The surface this nanobody covers is a short strand, the loop leading into it and the helices on either side, all belonging to a VRR-NUC domain-containing protein from Eubacteriales. It mixes aromatic and aliphatic side chains with charged ones. Every structure and binding effect described here comes from a prediction model, with nothing measured in a lab.

The target: MRENVIERALRDAIKKQGGWCLKFVSPGTAGVPDRICLLPGGVIAFAELKAPGKHIKDGSLQEFWGKELDRMDFHWCEINTTEDAKALARYLGNLSRLRTGKEVSRRE

The starting nanobody: QVQLVESGGGLVQPGGRLRLSCAASGFDFSKYFVQWYRQSPGTERELVAAISKSGSSADYGDSVKGRFTISRDNAKTTVYLEMNSLKPEDTATYYCSAYRRYNEYWGRGTQVTVSS

Modelled complex:
């Protein structure tokens, strides 16, 4: 499974939840996560995409930013499969509906 | 290995109160966002409250705002749901869920019945 298949799965799943999954770029700052997910109600999450069998390397800038986002109480994920992407989107969608006062419904 | 065990459910009269607990083991609890869901027969599972990893922020569904309070004690690896002014509509099985990096763990649930 290639990383771009996972990226599309995440984008599509977030859109089904009423959000946007965008490329995250910070010029002059290396190692920031690949994607930022935005959903109604001020819901935000960062995602690092990796092909199956590949992981964020110890000591990398990607690891540093993941730990910093965790420390600051942000949602942050390493996404390795399309199922990871769907699980993240489901969770964020539930939180978005909770914050906006919409009734919870099953969405896939 | 991983466990979430809810307790504190029961039968209570309308206007009553209950405190649910969710005891966690087998994982690094402090790294997980935690939620309470509920489900009545014939309905879909409903998210009712969510709490951040540190416990610094919480969110509530409109139907429970002002009546329910979610809290956590990371040292005791436990999340609580304080339920006040209970209504018959609050009758459901209540589930604790922990979420991090697409991992989602669920408890088996505890029954809350609000009946006169």
């Amino acid at each position: 499974m290639r990383e771009n298949v996972i990226e599309r799965a995440l984008r599509d799943a977030i859109k089904k939840q009423g959000g946007w999954c965008l490329k995250f770029v910070s010029p002059g700052t290396a190692g920031v996560p690949d994607r930022i997910c935005l959903l109604p109600g001020g819901v935000i999450a960062f995602a690092e995409l990796k092909a199956p069998g590949k992981h964020i390397k110890d000591g990398s800038l990607q690891e540093f930013w993941g730990k910093e986002l965790d420390r600051m109480d942000f949602h942050w994920c390493e996404i390795n499969t399309t199922e990871d992407a769907k699980a993240l989107a489901r969770y964020l969608g539930n939180l978005s509906r909770l914050r906006t006062g919409k009734e919870v419904s099953r969405r896939e | 290995q991983v466990q979430l065990v809810e307790s504190g459910g029961g039968l209570v009269q309308p206007g009553g109160r209950l405190r649910l607990s969710c005891a966690a083991s087998g994982f690094d609890f402090s790294k997980y966002f935690v939620q309470w869901y509920r489900q009545s027969p014939g309905t879909e599972r409903e998210l009712v409250a969510a709490i951040s990893k540190s416990g610094s922020s919480a969110d509530y569904g409109d139907s429970v705002k002002g009546r329910f309070t979610i809290s956590r004690d990371n040292a005791k690896t436990t999340v609580y749901l304080e339920m006040n002014s209970l209504k018959p509509e609050d009758t459901a099985t209540y589930y604790c869920s922990a979420y991090r990096r697409y991992n989602e763990y669920w408890g088996r649930g505890t029954q809350v019945t609000v009946s006169s």

Residues are numbered sequentially along each chain, not by an antibody scheme. At the start, the binder's CDR2 gathers around target D73, with K53 pairing with target D70 and D59 with target R99. In CDR1, F33 and Q35 meet target H75 and Y91, while CDR3 reaches target D70, W76, C77, D84, L88 and Y91. Each round edits the parent, meaning the best design so far.

Following G55→F in CDR2, the complex shows improved binding in the prediction. The glycine has no steady contact, whereas phenylalanine packs against target M72 and D73 and hydrogen-bonds to D73 through its backbone. Binder S54 and S56 give up side-chain hydrogen bonds to D73, but the newly covered surface apparently outweighs that. F55 joins the parent.

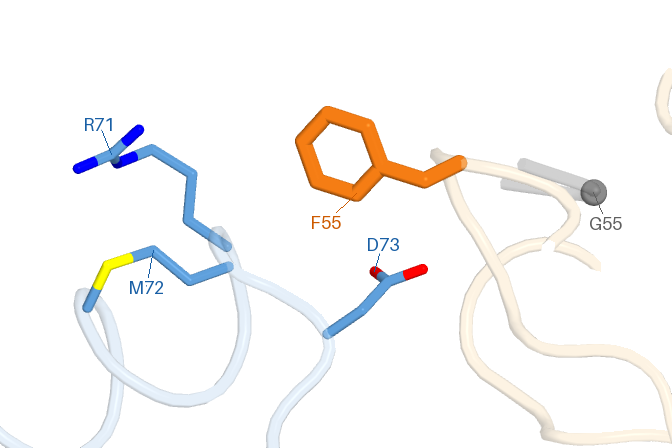
G55→F beside target R71, M72 and D73, with the old binder laid onto the new pose, the old residue gray, the new one orange and the target's residues blue. Here and below, any dashes link polar atoms that lie close in one sampled model; some don't hold up in repeat predictions, and the text doesn't count them.

The next round combines A50→N, K53→R and D59→N in CDR2 with R101→A in CDR3. One would expect this variant to bind far more weakly than the parent. R53 adds a salt bridge to target D73, and N50 settles against target L95. However, N59 trades the salt bridge with target R99 for a hydrogen bond, and A101 lets go of target W76. Those losses may matter, though the edits cannot be judged separately. The parent stays.

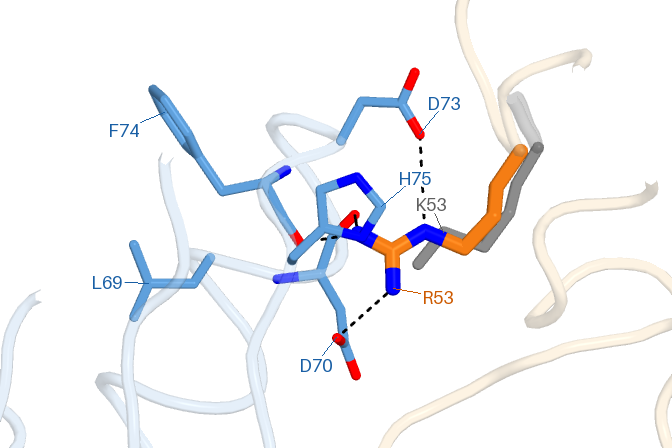
K53→R with target D70, D73, F74 and H75.

Next to the parent, a variant with F33→W, F55→I, R101→K and Y102→M is predicted to bind worse. W33 hydrogen-bonds to target Y91, while binder Q35 stops doing so. I55 has no steady contact, K101 keeps target W76 but loses C77, and M102 still rests on target D84. Giving up the F55 packing is a plausible cost, and none of these edits is kept.

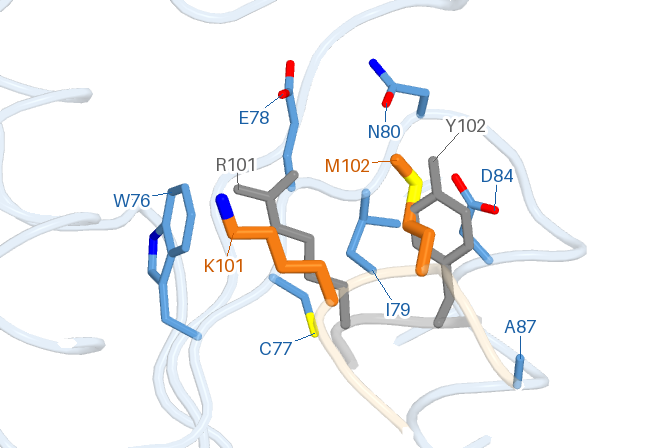
Y102→M and R101→K near target W76, C77 and D84.

With S52→L, K53→I, Y99→L and R101→Y, the computed affinity is far lower than the parent's. The model cannot place this binder with confidence, so there are no new contacts to read. The edits remove polar side chains that engage target D70 and D73 and alter CDR3 where it meets W76, C77 and Y91. Which change matters most is unclear, and the parent stands.

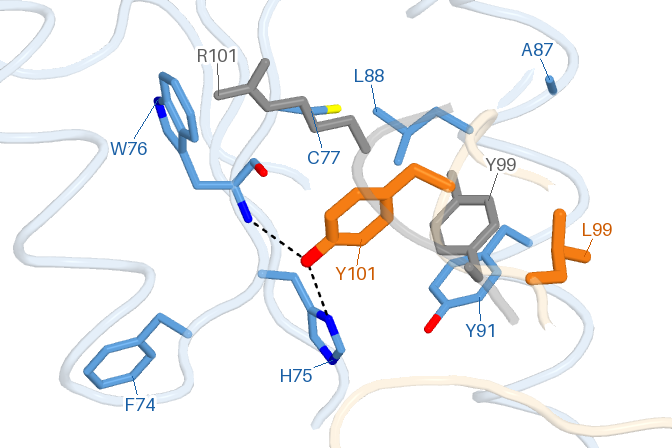
R101→Y and Y99→L near target W76, C77, L88 and Y91.

After Y99→F in CDR3, predicted binding improves. In the parent, the tyrosine packs against target Y91, and phenylalanine lies against both Y91 and L88. The only chemical difference is a hydroxyl group, so this greasy stretch of helix seems to prefer a wholly nonpolar ring. F99 is carried forward.

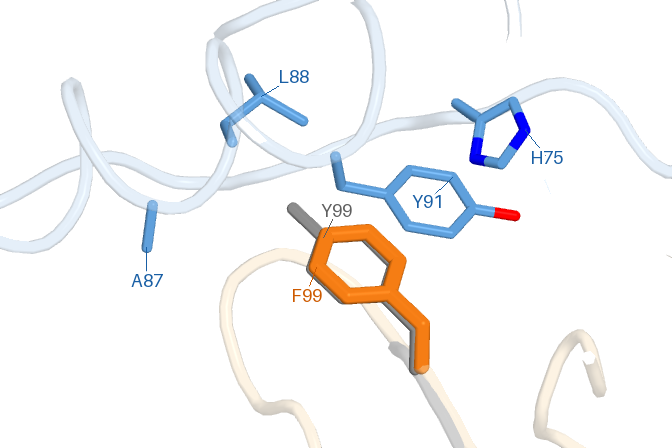
Y99→F among target H75, A87, L88 and Y91.

One would expect the K53→P variant to bind about as tightly as the parent. Proline still touches target D73, but loses the lysine's salt bridge and hydrogen bond to D70 and its backbone hydrogen bond to D73. Meanwhile, binder S54 regains a bond to D73 and framework E44 touches target V104. Either these compensate or the lysine contributes less than its contacts suggest. The parent keeps K53.

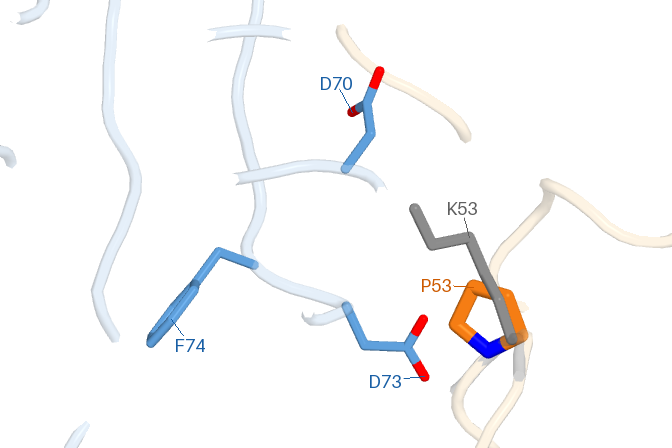
K53→P beside target D70, D73 and F74.

The F99→L variant binds worse than the parent in the model. Leucine holds on to target Y91 but no longer reaches L88. Elsewhere, binder D59 slips off target L98, while binder Y102 gains contacts with target I79 and D84. Being hydrophobic is apparently not enough at position 99, where the ring's size and shape seem to count too. F99 stays.

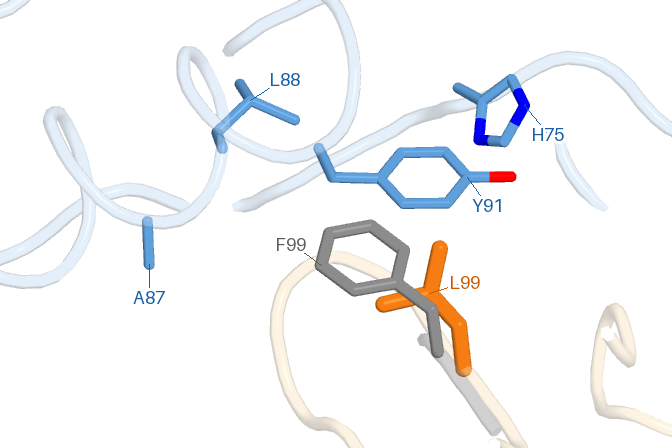
F99→L with target L88 and Y91.

For F33→N, A50→M, F55→H and F99→D together, the predicted affinity is far lower than the parent's. The binder shifts on the target. N33 only grazes target H75 and Y91, H55 finds no steady partner, and D99 hydrogen-bonds to Y91 but loses L88. M50 does reach target L95. Swapping three phenylalanines for polar residues probably sacrifices too much packing, and the set is dropped.

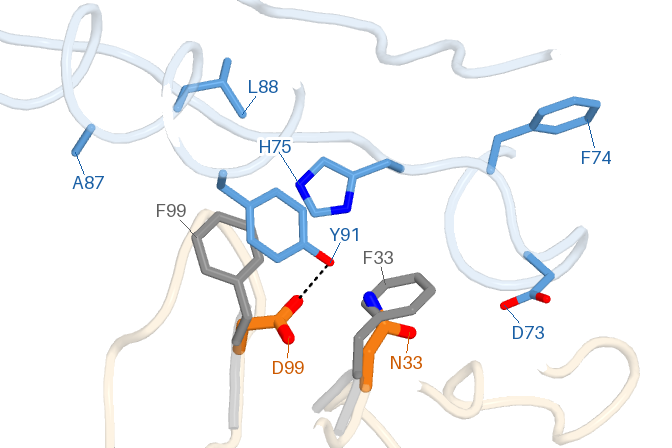
F99→D and F33→N near target D73, H75, L88 and Y91.

Following S54→T in CDR2, modelled binding is essentially unchanged. Threonine keeps the serine's backbone hydrogen bond to target D73 and adds one from its side chain. That aspartate already has several partners, so another may be worth little. The parent retains S54.

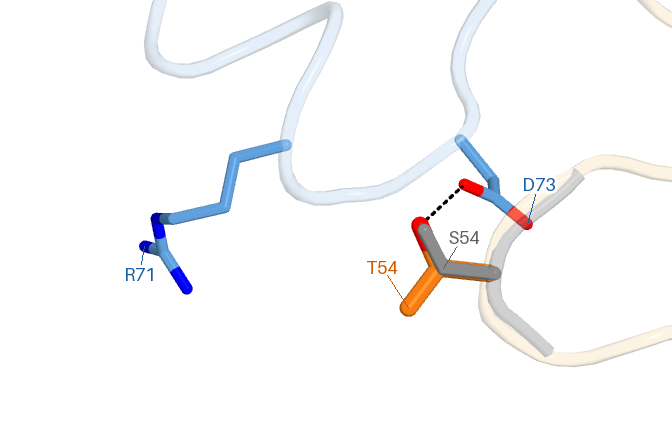
S54→T beside target R71 and D73.

A variant carrying A50→S, F55→L, R101→L and Y102→F is expected to bind far more weakly than the parent. L55 keeps target D73 but loses M72. L101 still packs on target W76 and C77, but cannot form the salt bridge to D70 that R101 makes in this parent. S50 remains at the fringe, and binder Q35 loses its bond to target Y91. F102 spreads across target C77, E78, I79 and D84, yet that wider contact does not rescue the set, which is discarded.

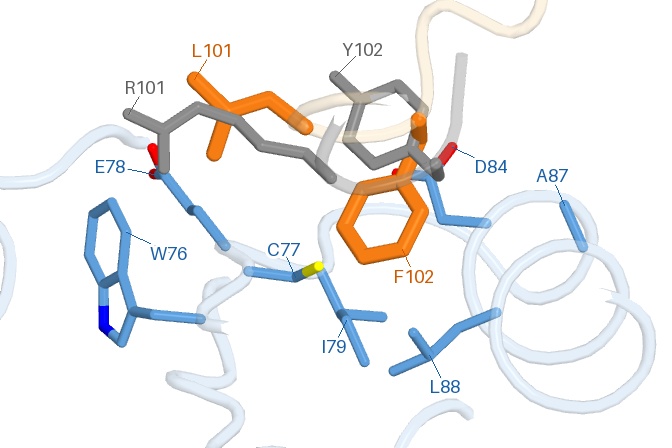
Y102→F and R101→L along target W76, C77, E78, I79 and D84.

Next to the parent, the combination of A50→M, S52→H, D59→Y and Y102→H binds far worse in the prediction. M50 meets target L95, and H102 hydrogen-bonds to the backbone of target E78. But H52 lacks the serine's hydrogen bond to target D73, and Y59 loses both the salt bridge to target R99 and the contact with L98. Bulky rings may be poor substitutes for these small polar residues in CDR2. The parent is unchanged.

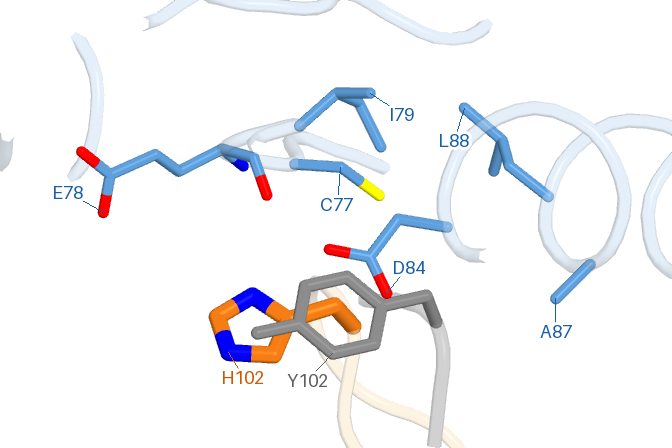
Y102→H near target E78, I79 and D84.

With A50→L, S52→A, R101→D and Y102→I, the computed affinity falls far below the parent's. No reliable binding arrangement emerges, so any explanation is tentative. Alanine cannot make the side-chain bond from position 52 to target D73, and D101 puts a negative charge where arginine paired with target D70. Nothing carries forward.

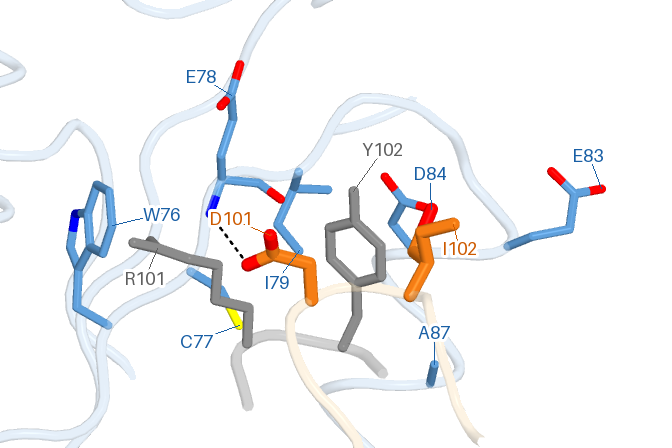
R101→D and Y102→I near target W76, C77, E78 and D84.

Following D59→K in CDR2, the complex shows impaired binding in the model. The aspartate packs against target L98 and R99 and forms a salt bridge with the arginine. Lysine keeps only the packing on R99, and sets one positive charge beside another. Because the edit comes alone, it is good evidence that charge matters here. D59 stays.

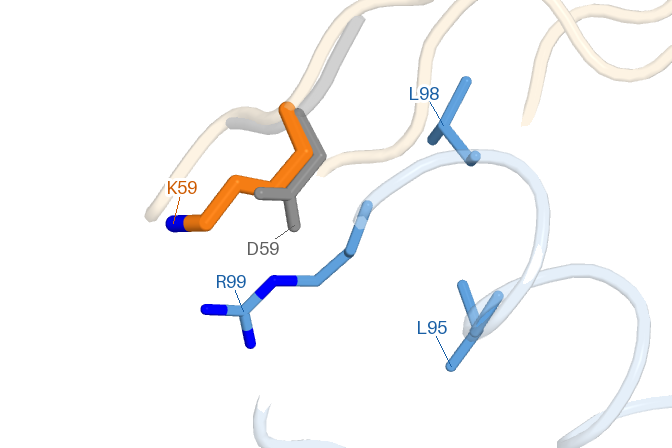
D59→K facing target L95, L98 and R99.

One would expect a variant with F33→S, S54→T, F55→E and Y102→P to bind far more weakly than the parent. S33 exchanges packing on target D73 and H75 for a hydrogen bond to Y91. E55 has no steady contact, P102 touches target E78 instead of D84, and framework Y37 loses its bond to target N94. T54 again bonds to D73 and is harmless alone, so suspicion falls on the other edits, especially the lost phenylalanines. The parent stands.

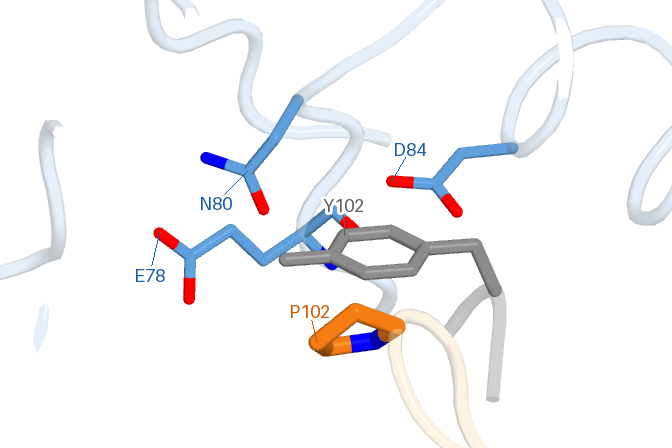
Y102→P near target E78, N80 and D84, with the old binder laid onto the new pose.

Compared with the parent, a variant with S52→T, R101→N, Y102→A and N103→R is predicted to bind better. T52 preserves the hydrogen bond and packing with target D73. N101 gives up the arginine's contacts with target D70, W76 and C77, and instead hydrogen-bonds to the backbone of E78. A102 still touches target D84, position 103 has no steady contact before or after, and binder Q35 loses its bond to target Y91. Smaller side chains may seat CDR3 better against the strand, but the contacts do not clearly explain the gain and no edit can claim it alone. All four enter the parent.

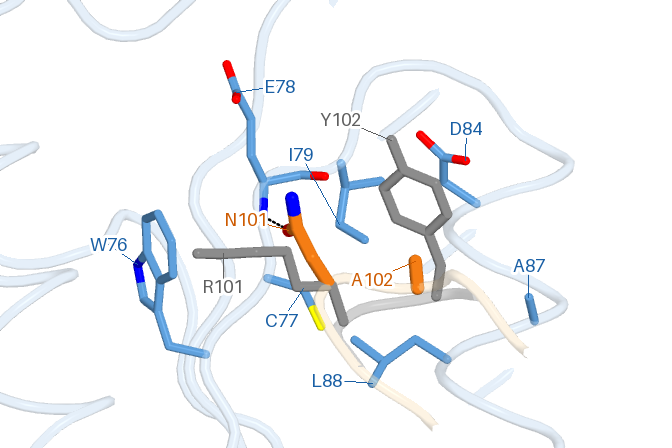
Y102→A and R101→N along target W76, C77, E78 and D84.

With S54→N, the predicted affinity is about the same as the parent's. Asparagine keeps the backbone bond to target D73 and adds hydrogen bonds to that residue and to the backbones of target D70 and R71, while binder K53 stops packing on D73. As with threonine, extra bonds here bring no clear benefit, perhaps because they merely replace bonds to water. S54 remains.

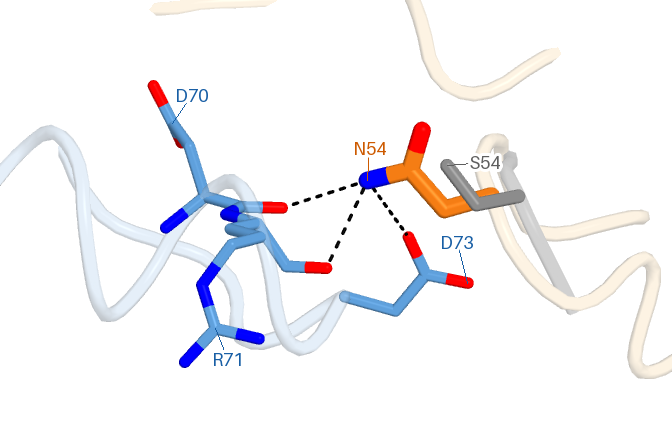
S54→N beside target D70, R71 and D73.

After E104→Q in CDR3, modelled binding shows no real change. The glutamate only brushes target R90 and Y91, and glutamine brushes Y91 alone. A charge this peripheral seems to matter little, and the parent keeps E104.

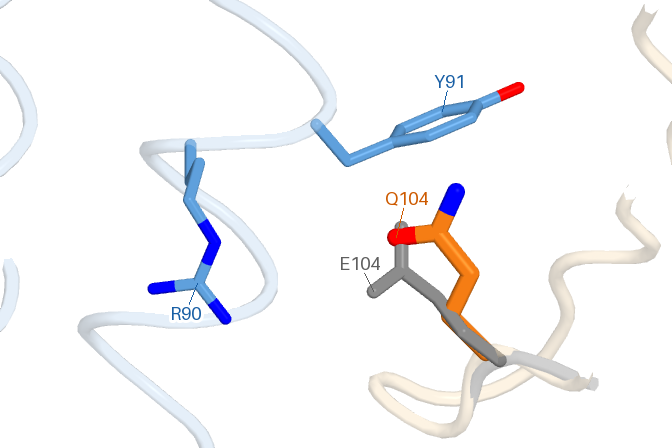
E104→Q near target R90 and Y91.

The best design overall carries S52→T, G55→F, Y99→F, R101→N, Y102→A and N103→R. It is predicted to bind far better than the starting nanobody, and the model is confident about its interface.

Its sequence: QVQLVESGGGLVQPGGRLRLSCAASGFDFSKYFVQWYRQSPGTERELVAAITKSFSSADYGDSVKGRFTISRDNAKTTVYLEMNSLKPEDTATYYCSAFRNAREYWGRGTQVTVSS

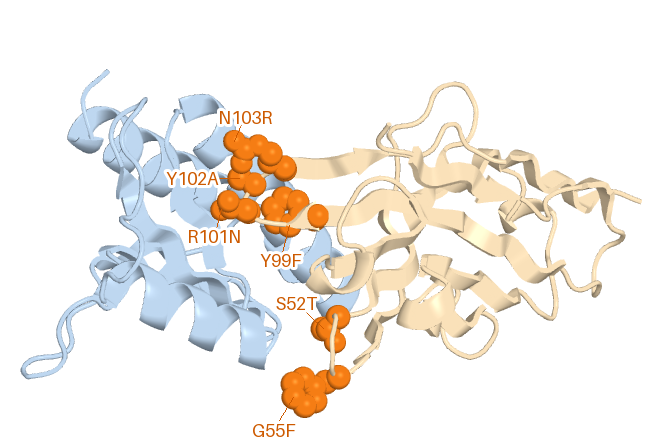
The whole final complex, with the target pale blue, the binder pale orange and the side chains that differ from the start shown as orange spheres.

On this target, the predictions favor two well-placed nonpolar rings and a matched charge. Phenylalanine at binder position 55 covers target M72 and D73. Phenylalanine at 99 lies against target C77, L88 and Y91, and outperforms both tyrosine and leucine. Aspartate at 59 pairs with target R99, where lysine is a change to avoid.

With support only from combined edits, the predictions also favor keeping F33 against target H75, a small hydroxyl side chain at 52 to bond with target D73, and compact residues at 101 and 102, where asparagine reaches the E78 backbone and alanine meets D84. Every set that replaces F33 or F55, changes A50 or removes the hydroxyl at 52 fares worse, although none isolates the cause. Positions 53, 54 and 104 tolerate the single edits tried, and adding hydrogen bonds around target D73 brings no predicted gain by itself.